# Fitting a nanobody to a bacterial DUF1579 protein

How does a binder grip a surface made largely of methionines, prolines, glycines and aromatic rings? This site on a bacterial DUF1579 domain-containing protein posed that problem for a nanobody, with scattered charges complicating a mostly nonpolar landscape.

Target sequence: MMKPRFFLSSIVILALAQLALAQEPGKMPKPGPEHKKLDYFVGKWTGSADMKGSPYGPAGTYSSTDDCQWFAGGFSVVCHSDGKGPMGPMKGLGIISYDPEEKTYSYYGIDNMGMAELAKGTVEGDTWSFTSESKMGGKEVKSRYSMKELSPTSYGFKWEVQGEDGSWSTLMEGKESKLGAKTGGKAEPGEAKTK

Starting nanobody: EVQLVESGGGLVQPGGSLRLSCAASGFSIRSNSLIGWVRRAPGKGEELVAYINNGEGKTWYADSVKGRFTISADISKNTAYLQMNSLRVEDTAVYYCARRARTLAGGAILLYWGQGTLVTVSS

Here is the predicted structure of the unmutated complex.
């Protein structure tokens, strides 16, 4: 009976206790105002950016299509992306979420070549900023992706990398626009339907 | 656990050749993988030297090395190579192997670098 209790059982017990504390009897959690701000990103978007040559990629035009939808419950937005640039195409899946205890947004992205990225973010007014870190070549490398809401259907964006002196260099700058904004507000023709 | 390990650097005279290797572990350099080389010369910033996209069969070279350097990959050995011919003093640098990361816009960049290998071209 018992000699080796499952050490995993101890972890599971703690997790279940925390889960029970997070749920009120007879009541489902609801998204808050900060979760609802993510509604801005919901929709189908097309984007383009120009990049000057850098150590991180050759000069050229980058483009994307992004399909972002609410995940069940209304706490997170999930985006499917198709990107193209001088180094070839890629497909991505991203999840944008908000943690009310830390008061931070998070982005988790994966792609069709097994890469993953985690970034932490904030929004102030109409400006979003997501920062990630990695260590490469023995050095910390920080990157920052910022987005400024220009209208309900467009935002400008900038991707930056931090140098050793703490200064930020812009590697890519562009704009995203909502696809399928139509006259008359009918069904959506330009969508990548089918699915 | 994911690593890129560069090797093959050393001292060489102008006009000589070297072959750099980048051994990848913890991930596969398969079709559609992006692997590149970045160099940092003494007292200078970083420069993208070359990259290969195995899935599209495409290579790219900086103008400073075109015709002299050749990037390749051996998927079965999970290794990329940079053959450097007709070396010049200005090719002296630490050479980093780099692999693709993605941006939030769904594009690709070469953000993950190895530890580097030193190439010195001197008479």

Every structure and binding effect here, however plausible, was computed and not measured. Numbering is sequential along each chain, not an antibody scheme. All mutations were in the nanobody, and each mutant was compared with the working design, the best so far, which only an improvement replaced.

1. T103G removed a CDR3 side chain that rested against target W159. Predicted binding was unchanged. Glycine hardly reached the ring, suggesting that the threonine contact contributed little.

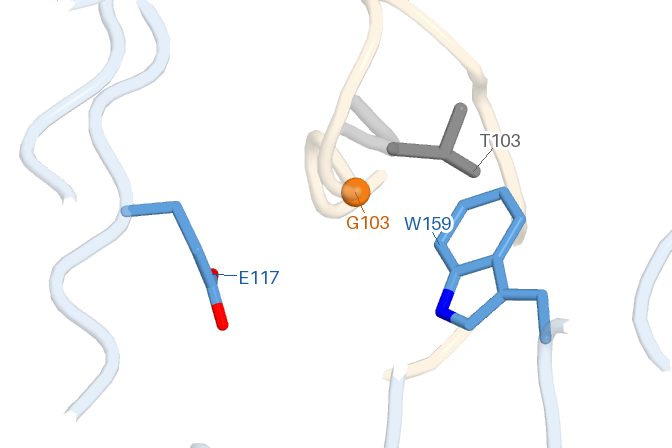
T103G near target E117 and W159, with the old side chain gray, the new residue orange and the target blue. Here and below, any dashes link polar atoms that lie close in one sampled model; the text counts only contacts that most of the models share.

2. S33Y enlarged a CDR1 serine that grazed target M113. The change made no appreciable difference to predicted binding. Tyrosine did settle against M113, but binder L104 lost contact with target F130, perhaps offsetting the gain.

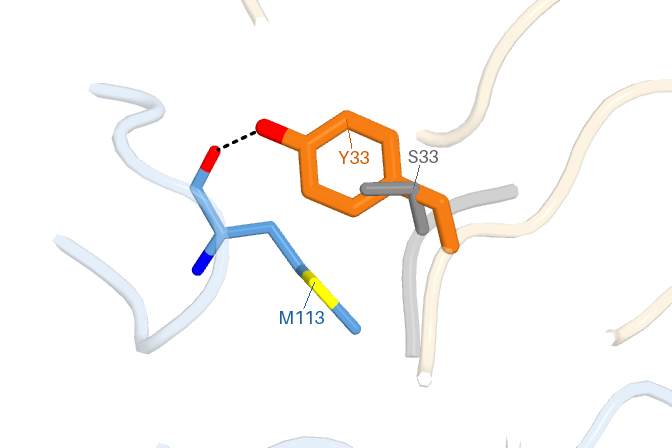
S33Y beside target M113.

3. E56N+L104Y changed a CDR2 glutamate lying against target P89 and a CDR3 leucine nestled among target Y107, F130 and Y145. Predicted binding stayed about level. Asparagine hydrogen-bonded to the backbone of target M87, while tyrosine met target F157 and W159, apparently trading one aromatic patch for another.

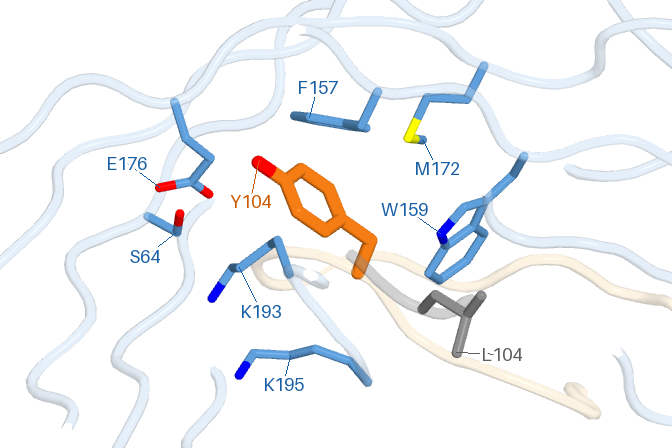
L104Y near target F157, W159 and M172, with the old binder overlaid on the new pose.

4. E56L+R100Y replaced the same glutamate and a CDR3 arginine that touched target M90 and M113 and formed a salt bridge with D111. The pair was predicted to destabilize the complex severely. No reliable binding arrangement emerged, so contacts could not explain the loss.

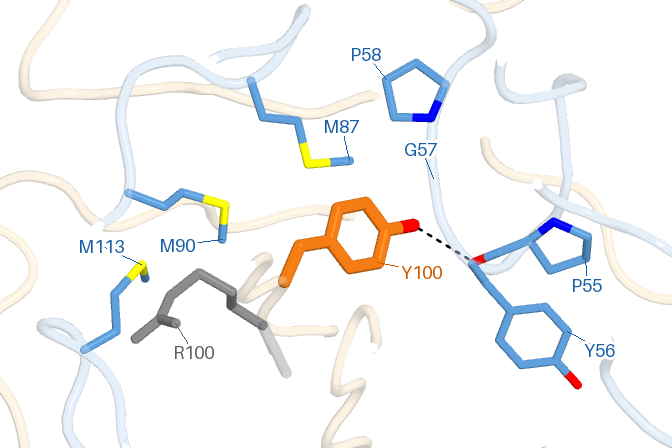
R100Y with target Y56, M87, M90 and M113.

5. G107P+I109M altered a CDR3 glycine that skimmed target Y62 and M90 and an isoleucine lying on target W159. Predicted binding improved, and this became the working design. Proline fitted against target M51, Y62 and M172, while methionine kept W159 and added target M51 and Y56. Broader nonpolar contact, and possibly a stiffer loop, seemed to outweigh the loss of binder R100's salt bridge.

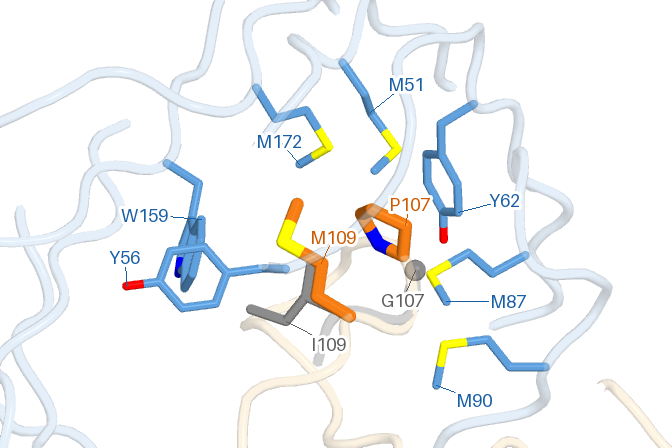
G107P+I109M among target M51, Y56, Y62, W159 and M172.

6. L34I+L104M exchanged a CDR1 leucine touching target M87 and the CDR3 leucine among target Y107, F130 and Y145. The mutant was predicted to stabilize the complex and was carried forward. Both new side chains kept those partners, and binder R100 regained its salt bridge to target D111. A subtly better fit was plausible, though neither mutation could be credited alone.

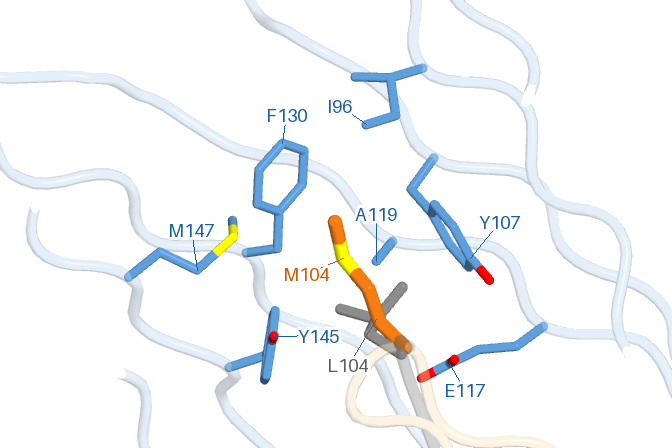
L104M among target Y107, E117, F130 and Y145.

7. G106K+Y112Q changed a CDR3 glycine that brushed target Y62 and M90 and a tyrosine leaning on target K135. Predicted binding was reduced. Lysine formed salt bridges with target D66 and E176, but glutamine scarcely reached K135, and binder W113 lost a backbone hydrogen bond to target G137. The new charge pairs may not have repaid those losses and the cost of shedding water.

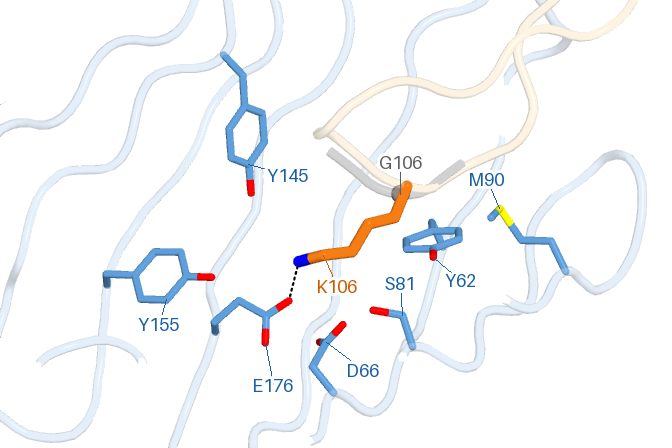
G106K near target Y62, D66 and E176.

8. R100A cut back the arginine that paired with target D111 and lay against M113. Predicted binding improved greatly, making this the working design. Alanine only grazed target M87, M113 and M115, but elsewhere binder V2 reached target M136, binder I34 met target M113, and binder N32 hydrogen-bonded to the backbone of target N112. A bulky charge among methionines had probably cost more than its salt bridge returned.

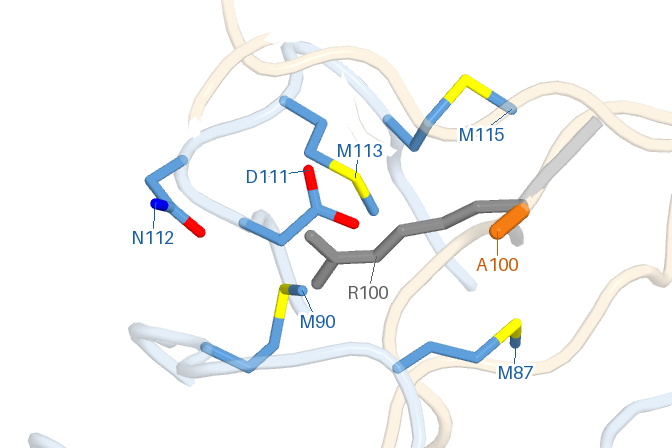
R100A amid target M87, D111, M113 and M115.

9. S33T added a methyl group to the CDR1 serine at the edge of target M113. The effect on predicted binding was neutral. Threonine found no lasting partner, consistent with a peripheral, tolerant position.

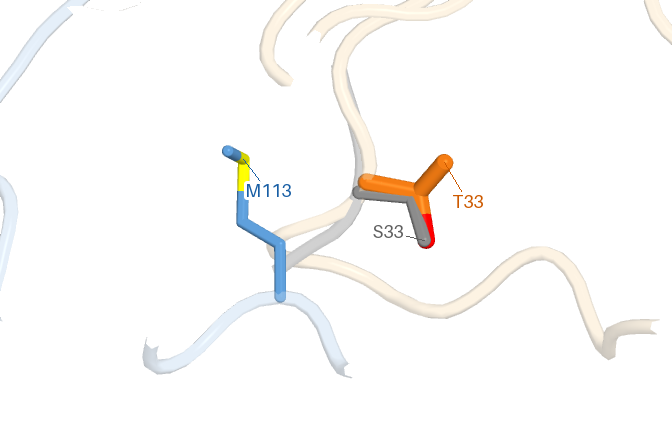
S33T beside target M113.

10. M104F+P107D replaced the methionine in the target's aromatic cluster and the proline against target M51, Y62 and M172. Together they were predicted to destabilize the complex. Phenylalanine kept the aromatic neighbors but lost a backbone hydrogen bond to target E117. Aspartate bonded to the backbone of target S63 and K84 while giving up M51 and M172, likely a poor trade on a nonpolar patch.

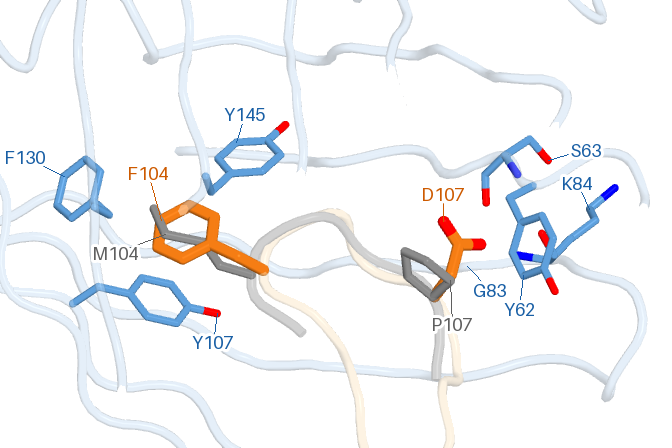
M104F+P107D with target Y62, S63, K84, Y107, F130 and Y145.

11. A100S+L111H changed the alanine bordering the target's methionines and a CDR3 leucine pressed against target Y56 and W159. Predicted binding fell sharply. Serine made only glancing contact with target M115, and histidine kept Y56 but lost W159. Both put polar groups in greasy surroundings, so either could have been responsible.

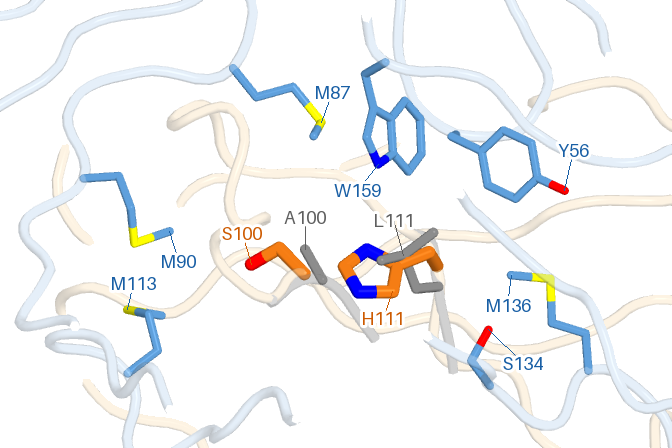
A100S+L111H with target Y56, M87, M113 and W159.

12. A105P+M109L altered a CDR3 alanine touching target Y145, W159 and M172 and the methionine spanning target M51, Y56 and W159. This reduced predicted binding. Leucine retained the methionine's partners, whereas proline held only Y145, hinting that its rigid ring suited this part of the loop poorly.

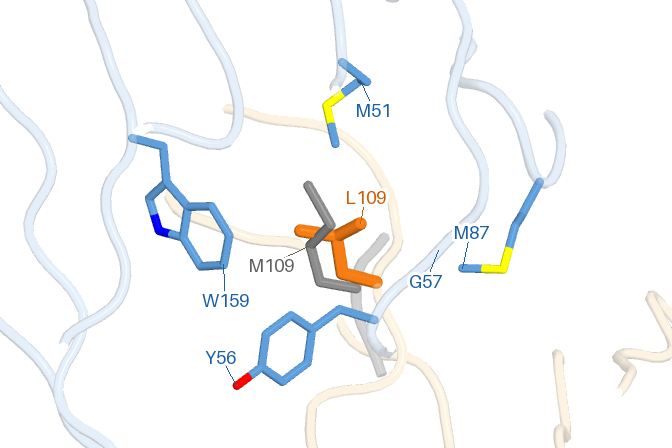
M109L among target M51, Y56 and W159.

13. Y51K+A100Y replaced that small residue at binder position 100 and a CDR2 tyrosine that covered target P58 and M87 and hydrogen-bonded to the P86 backbone. The complex was predicted to be strongly destabilized. With no trustworthy pose, the cause remained uncertain, although both mutants with tyrosine at 100 had now fared badly, as crowding would suggest.

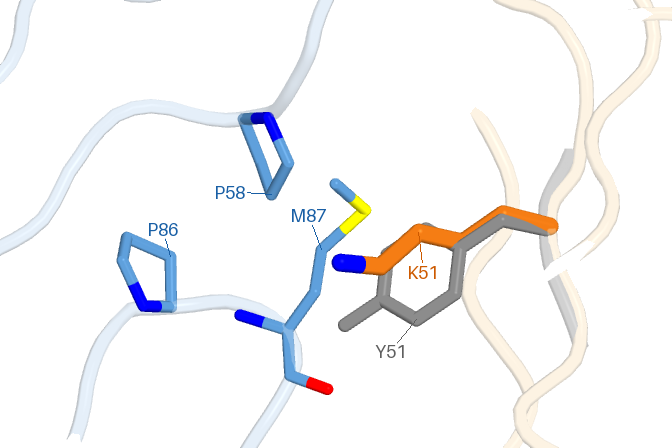
Y51K near target P58, P86 and M87, with the mutant overlaid on the earlier design's pose.

14. E56D+A108D shortened the glutamate on target P89 and put a charge on a CDR3 alanine resting against target M90. Predicted binding weakened. Binder D56 had no consistent contact, and binder D108 sat near target D111, where repulsion between carboxylates was a likely penalty.

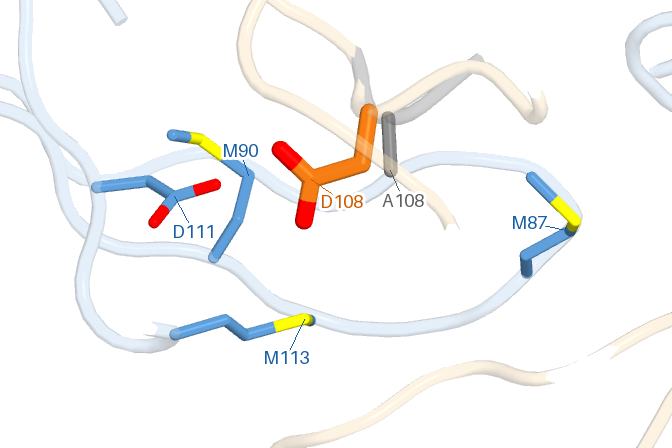
A108D near target M90 and D111.

15. R102Y+T103N changed the threonine on target W159 and a CDR3 arginine that lay along target M90, G92 and D111, hydrogen-bonding to S81 and Y107. The pair was predicted to destabilize the complex. Tyrosine preserved the packing but not those hydrogen bonds, and asparagine only brushed target E117 and W159. Since T103G had been tolerated, losing arginine was the likelier cause.

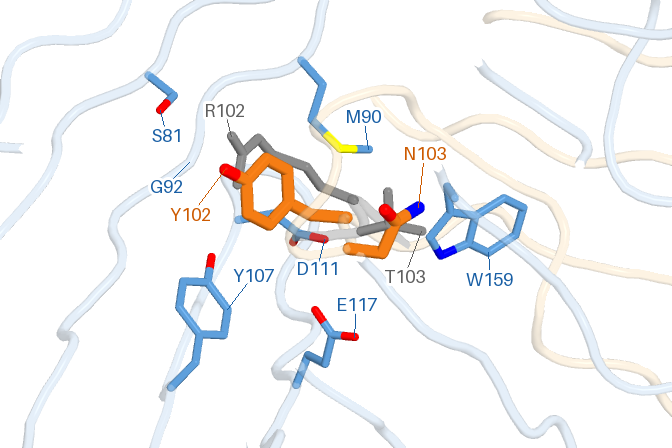
R102Y+T103N with target S81, Y107, D111 and W159.

16. R99W+T103Y replaced the same threonine and a CDR3 arginine that touched target M115 and hydrogen-bonded to the M113 backbone. Predicted binding was greatly reduced. Tyrosine gained contacts with target E117, F130, S132 and Y145, while tryptophan kept M115 but lost the hydrogen bond. Binder V2, N32 and E46 also lost interactions, so the added bulk may have shifted the nanobody.

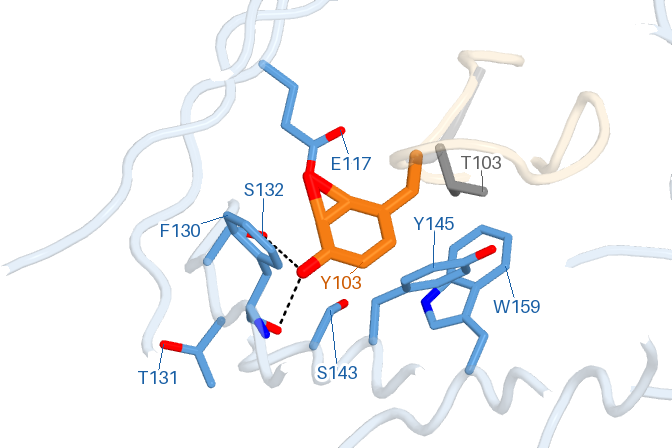
T103Y among target E117, F130, S132, Y145 and W159.

The best design overall was mutant 8, carrying L34I+R100A+L104M+G107P+I109M, with predicted binding far better than the starting nanobody's.

Final sequence: EVQLVESGGGLVQPGGSLRLSCAASGFSIRSNSIIGWVRRAPGKGEELVAYINNGEGKTWYADSVKGRFTISADISKNTAYLQMNSLRVEDTAVYYCARAARTMAGPAMLLYWGQGTLVTVSS

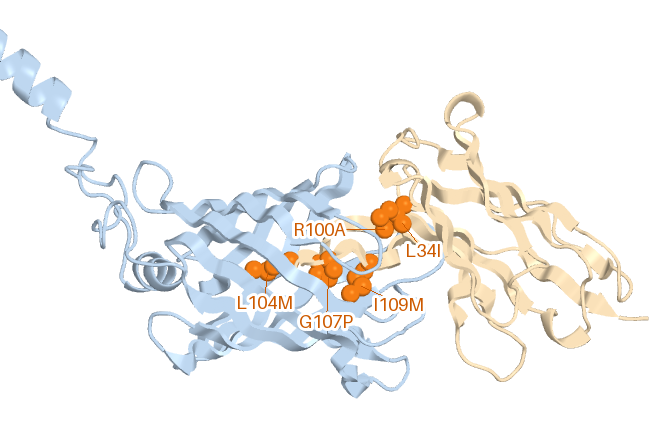
The final complex, with the target pale blue, the nanobody pale orange and side chains that differ from the start as orange spheres.

The predictions favored a largely nonpolar CDR3 as the core of the interface. Binder M104 sat among target Y107, F130 and Y145, binder P107 covered target M51, Y62 and M172, and binder M109 and L111 engaged target Y56 and W159. Alanine suited binder positions 100, 105 and 108, with the clearest evidence at 100. Arginine appeared useful at 99 and 102, where it supplied hydrogen bonds. Outside CDR3, binder I34 and Y51 provided aliphatic and aromatic cover for target M87, while position 33 tolerated change.

The predictions argued against bulk at binder position 100, acids at 107 or 108, a polar residue at 111, proline at 105 and aromatic rings at 99 or 102, although most of these warnings came from paired mutations. On this target, they favored a close nonpolar fit over extra salt bridges.